# Interface mutations in a minibinder against phosphotriesterase

The target was a bacterial phosphotriesterase.

Target sequence: MRAAGFRRPGTSSTIAPRISPHAPSGARNHYNSAGGTVMPHVETALGPVDVNDLGMCLMHEHIVVANWSMRQNYTNYYDAEQQIPKAIAALKRAADRGVRSIVDLTPVNLGRDIHTIRRVAEATGVHVIAPTGFYWTEEPQMHGWDAKSLANYMVRDIRDGILDTGIKAGVIKCATDNPGVDAFNKKLLQAAAIAHRETGVPISTHTTVSNTSARDQQIAFAEFGVDLTRVVIGHCGDSTDLDYLQTILDQGSFIGMDRFGLEAYLPTDKRVQTVAQLCAKGFAGQMVISHDSCSFQDFFDQKYIEQFAPNWCYEHVPRDVLPALKAAGVSDRDINTMMVENPKKVFSKIGGY

Starting binder sequence: GKEEIRAMTDEELLELMMEIVKMVELTPKEEKMLEMIKEALEEGNLLNAYFVHMQFARRIKKKFEGNPEIAEIIQALIEVLKEALEKLM

All structures and effects on binding were computed, not measured.

## L47F

Binder Leu47, in helix 4, rested against target Phe299 and Phe300. Replacing it with phenylalanine was expected to reduce affinity, so the starting design remained the running best. Phe47 met the same two rings and reached nothing new, suggesting that the site had no use for a larger, stiffer side chain.

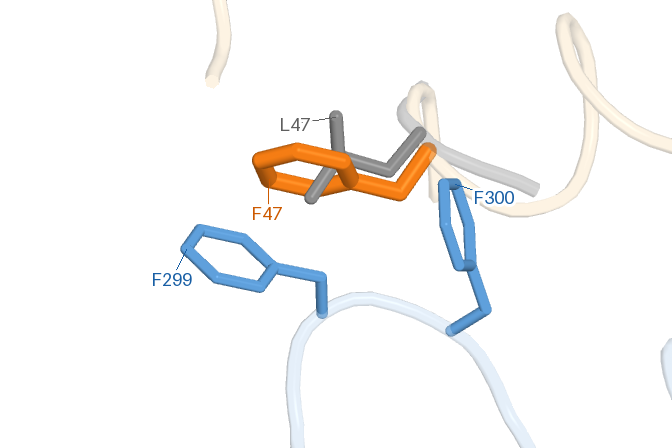
L47F beside target Phe299 and Phe300, with the old side chain in gray, the new one in orange and target residues in blue. Dashes in these pictures mark polar contacts in a single prediction; some don't hold up in repeat predictions, and the text doesn't count them.

## K82I

Binder Lys82, in helix 5, lay against target Tyr265. Predicted affinity rose with isoleucine, and this mutant became the running best. Ile82 kept the tyrosine contact, while gains elsewhere included binder Phe51 reaching target Trp312. A nonpolar side chain probably covered the tyrosine ring without the cost of partly burying a charge.

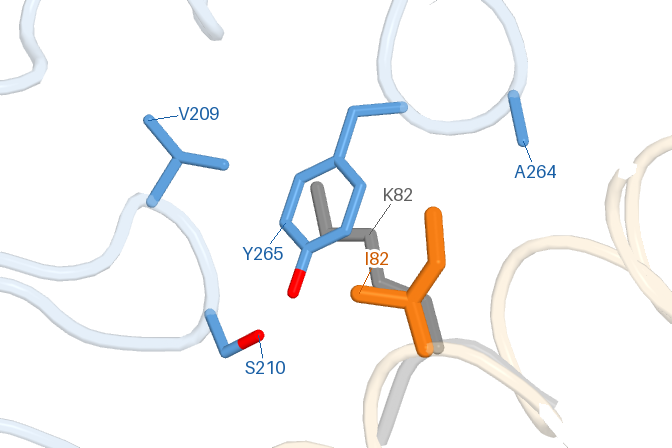
K82I with target Val209, Ser210, Ala264 and Tyr265.

## M33L + N48H

Binder Met33, in helix 3, touched target Phe308, while binder Asn48, in helix 4, contacted target Phe300 and Tyr304 and hydrogen-bonded to the Asp301 backbone. The double mutant was a far poorer predicted binder and was dropped. Both new residues kept those partners, but binder Lys29 lost target Gln307 and Phe308, and binder Phe51 traded target Tyr304 for Phe308. Neighboring packing may have been disturbed, though neither mutation could be blamed alone.

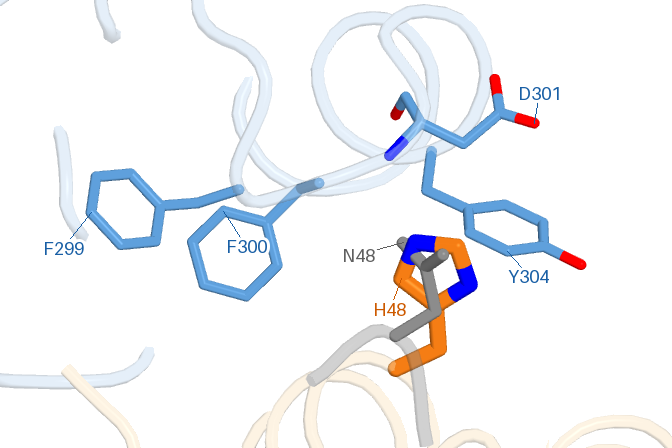
N48H with target Phe299, Phe300, Asp301 and Tyr304.

## K2F + L47P + I82K

Binder Lys2, in helix 1, had no persistent partner on the target; binder Leu47 touched target Phe299 and Phe300, and binder Ile82 touched target Tyr265. Together the mutations were predicted to diminish binding, and none was kept. Pro47 retained only Phe300, Lys82 still met Tyr265, and Phe2 stayed unengaged. Undoing the favorable K82I probably contributed, as may proline's shorter reach.

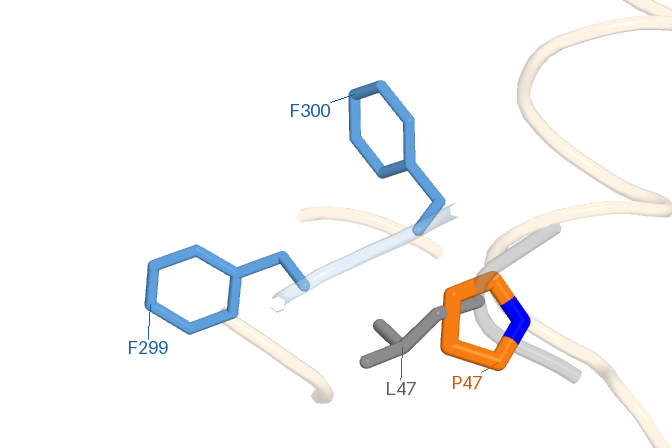
L47P next to target Phe299 and Phe300.

## R58A + A84R

Binder Arg58, in helix 4, touched target Ala264 and Pro267 and hydrogen-bonded to the Ala264 backbone; binder Ala84, in helix 5, made no lasting target contact. The pair was expected to enhance affinity, and both mutations entered the running best. Ala58 kept only a packing contact with Ala264, and Arg84 found no regular partner. Binder Glu86 settled against target Tyr265 but lost its hydrogen bond to target Ser210. These contacts did not clearly explain the gain.

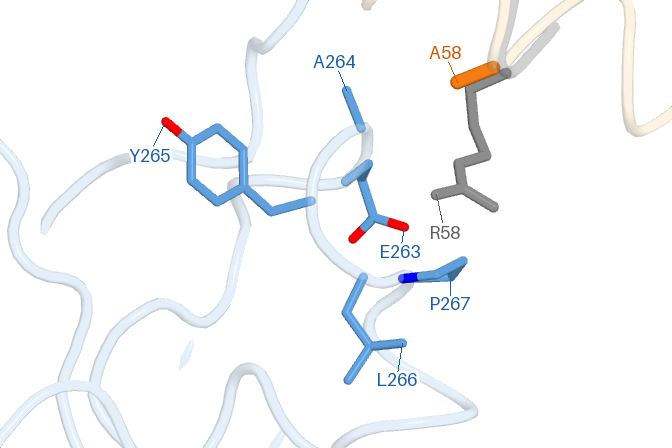
R58A alongside the target stretch from Glu263 to Pro267.

## I82W

Binder Ile82 contacted only target Tyr265. Tryptophan here was predicted to boost binding and was carried forward. Trp82 reached target Arg259, Leu262 and Trp312 as well as Tyr265. Binder Gln75 and Glu79 also engaged that tyrosine, and binder Glu83 met target Ser210. The broad indole ring probably filled space that isoleucine had left open.

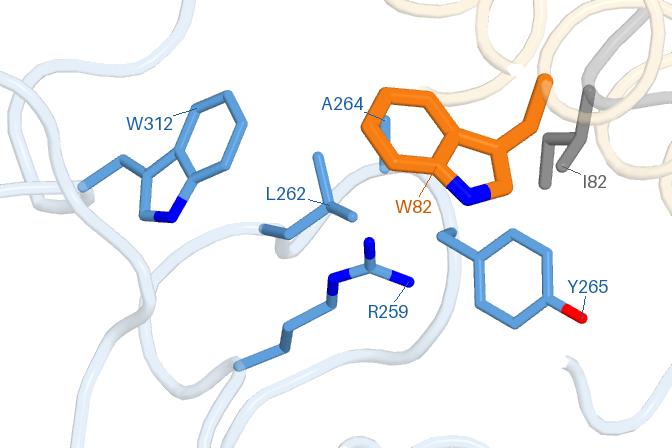
I82W among target Arg259, Leu262, Ala264, Tyr265 and Trp312.

## V52G

Binder Val52, in helix 4, sat against target Tyr304 and Phe308. With glycine, predicted affinity fell, and valine was retained. Gly52 only grazed Phe308, and although binder Met36 gained contacts along the same target helix, binder Gln75 and Glu79 lost target Tyr265. Removing the side chain likely left a gap beside the two rings and may have loosened the binder's helix.

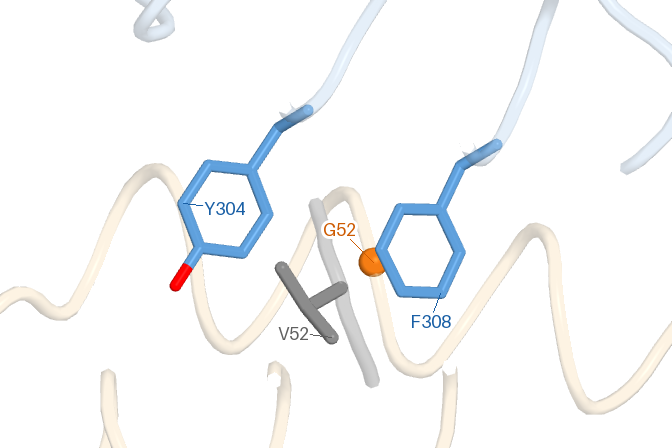
V52G with target Tyr304 and Phe308.

## M36V + N48I + W82T

Binder Met36, in helix 3, touched target Tyr304 and Phe308, and binder Asn48 engaged target Tyr304 and the Asp301 backbone. Binder Trp82 lay among target Arg259, Leu262, Tyr265 and Trp312. The triple mutant was a poorer predicted binder, leaving the running best unchanged. Val36 kept both partners, Ile48 met target Phe300 and Tyr304 without the hydrogen bond to Asp301, and Thr82 reached only Tyr265. Either the missing bond or the reduced packing could have been responsible.

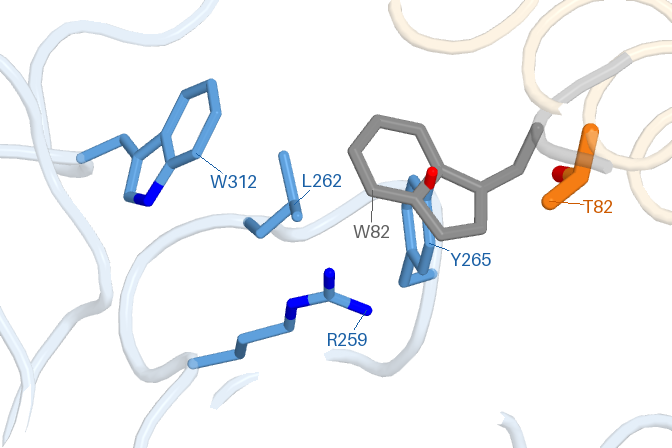
W82T with target Arg259, Leu262, Tyr265 and Trp312.

## L47I + E79R

In the running best, binder Leu47 touched target Phe299, and binder Glu79, in helix 5, touched target Tyr265. The two mutations were expected to reduce affinity and were discarded. Ile47 contacted target Phe299 and Phe300, and Arg79 stayed on Tyr265. However, binder Phe51 and Leu85 lost target Trp312 and Phe300, respectively, suggesting a looser hydrophobic fit that could not be assigned to one mutation.

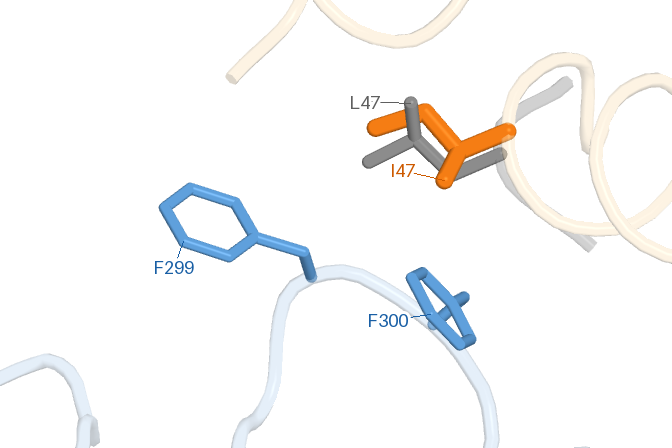
L47I beside target Phe299 and Phe300.

## K29G

Binder Lys29, in helix 3, leaned on target Phe308. Predicted affinity was essentially unchanged with glycine, and the running best kept lysine. Gly29 had no consistent target contact, and nothing shifted elsewhere. The lysine contact therefore seemed dispensable, perhaps because other binder residues already covered Phe308.

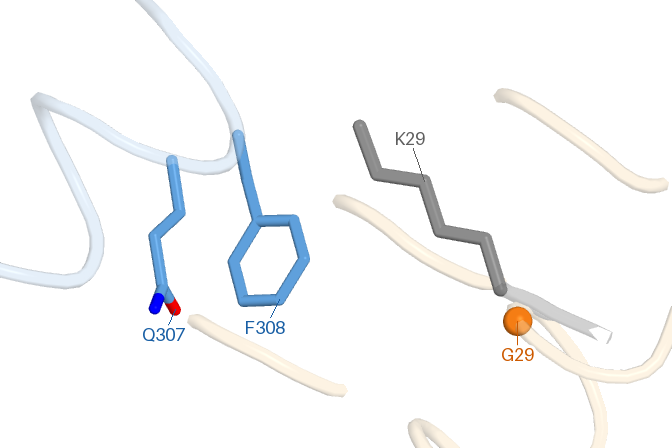
K29G near target Gln307 and Phe308.

## F51M + M89W

Binder Phe51, in helix 4, nestled among target Phe300, Tyr304, Ile305 and Trp312, while the binder's terminal Met89 touched target Phe299. Predicted affinity fell sharply, and the mutant was set aside. Met51 held only Phe300, whereas Trp89 spread over Phe299, Phe300 and Trp312. Lost aromatic packing at position 51 was a plausible cause, although the mutations were not tested separately.

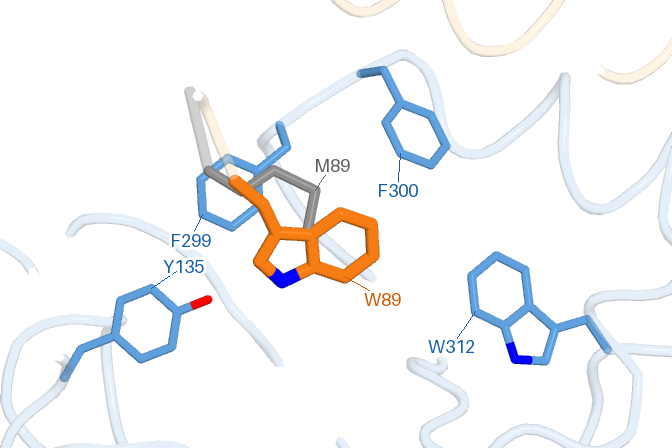
M89W with target Tyr135, Phe299, Phe300 and Trp312.

## V52L

This mutation lengthened binder Val52, which contacted target Tyr304 and Phe308. The mutant was a comparable predicted binder and did not replace the running best. Leu52 touched the same two rings, so the site apparently accepted an extra carbon without profiting from it.

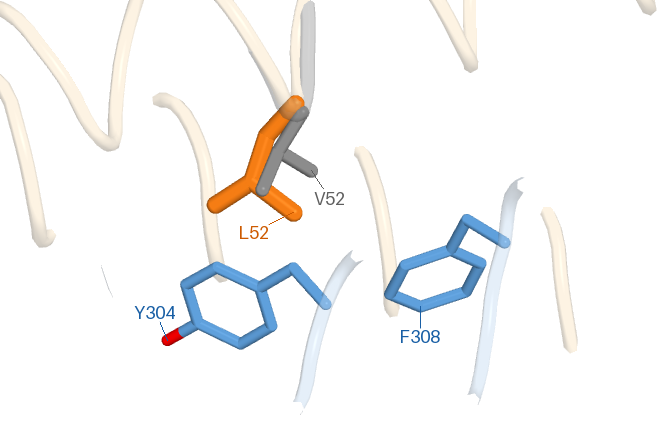
V52L beside target Tyr304 and Phe308.

## F51I

Binder Phe51, in contact with target Phe300, Tyr304, Ile305 and Trp312, was changed to isoleucine. This was predicted to diminish binding greatly, and phenylalanine stayed. The mutant could not be placed reliably on the target, so its contacts were unknown. A short, branched side chain presumably could not span the space occupied by the ring.

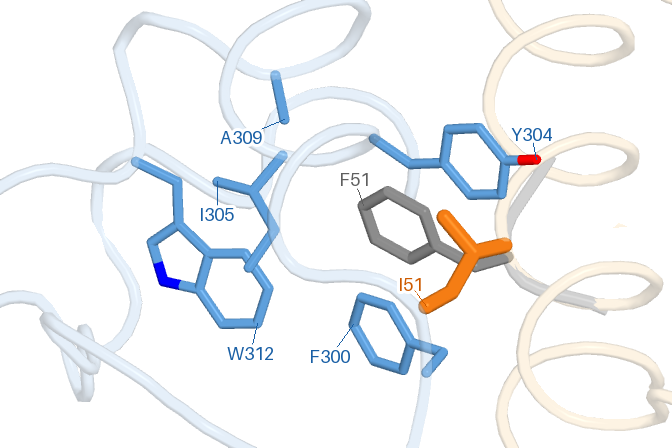
F51I laid onto the earlier design's pose, with target Phe300, Tyr304, Ile305, Ala309 and Trp312.

## W82A

Binder Trp82 contacted target Arg259, Leu262, Tyr265 and Trp312. Alanine gave a much poorer predicted binder and was not adopted. Ala82 made no sustained target contact, binder Phe51 lost target Trp312, and binder Gln75 and Glu79 released target Tyr265. Bulk at this position appeared to support neighboring contacts as well as its own.

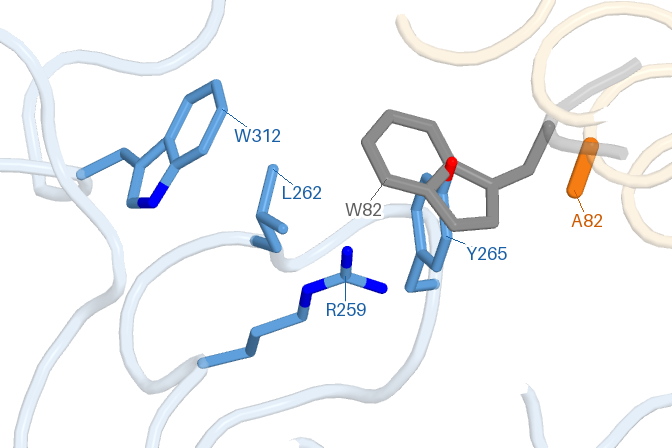
W82A with target Arg259, Leu262, Tyr265 and Trp312.

## V52A + Q55H + W82I

In binder helix 4, Val52 touched target Tyr304 and Phe308, and Gln55 touched only the latter. Binder Trp82 met target Arg259, Leu262, Tyr265 and Trp312. Predicted affinity rose with the three mutations, which together formed the new running best.

Ala52 kept both aromatic partners, His55 reached target Glu263, Ala264, Phe308 and Ala309, and Ile82 retained only Tyr265. Binder Met36 added target Lys303 and Gln307, and its backbone hydrogen-bonded to Tyr304. The histidine ring, bridging a target loop and helix, may have helped offset the loss of tryptophan, but its contribution was not isolated.

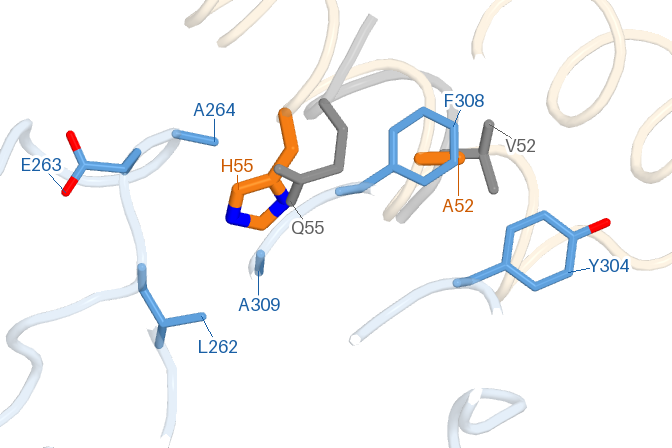
Q55H and V52A with target Leu262, Glu263, Ala264, Tyr304, Phe308 and Ala309.

## Final design: V52A + Q55H + R58A + K82I + A84R

The best design overall carried these five mutations. It was a far better predicted binder than the start, and its interface was modelled with confidence.

Final binder sequence: GKEEIRAMTDEELLELMMEIVKMVELTPKEEKMLEMIKEALEEGNLLNAYFAHMHFAARIKKKFEGNPEIAEIIQALIEVLIERLEKLM

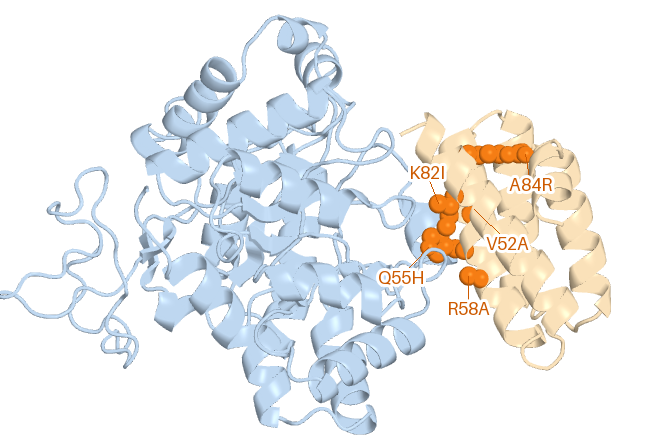
The whole final complex, with the target in pale blue, the binder in pale orange and side chains that differ from the start as orange spheres.

## What the predictions favored

The target offered a largely aromatic surface: Tyr265, Phe299, Phe300 and Trp312 in loops, and Tyr304 and Phe308 on a helix. The predictions favored covering it with nonpolar side chains, anchored by binder Phe51 and a substantial hydrophobic residue at binder position 82. There, isoleucine outperformed lysine, and tryptophan outperformed isoleucine as a single mutation, although the best combination contained isoleucine.

Elsewhere on the binder, position 52 suited an aliphatic side chain, with valine and leucine equivalent and alanine accepted in combination. His55 and Ala58 were favored, each only alongside other mutations. Leu47 and the hydrogen-bonding Asn48 were best retained, though the evidence for Asn48 came solely from combined mutants. Met33, Met36, Met54, Leu85 and Met89 supplied further nonpolar cover, while Lys29 mattered little.

The predictions argued most strongly against removing the binder's ring at position 51 or shrinking position 82 to alanine, and also against glycine at 52 and phenylalanine at 47.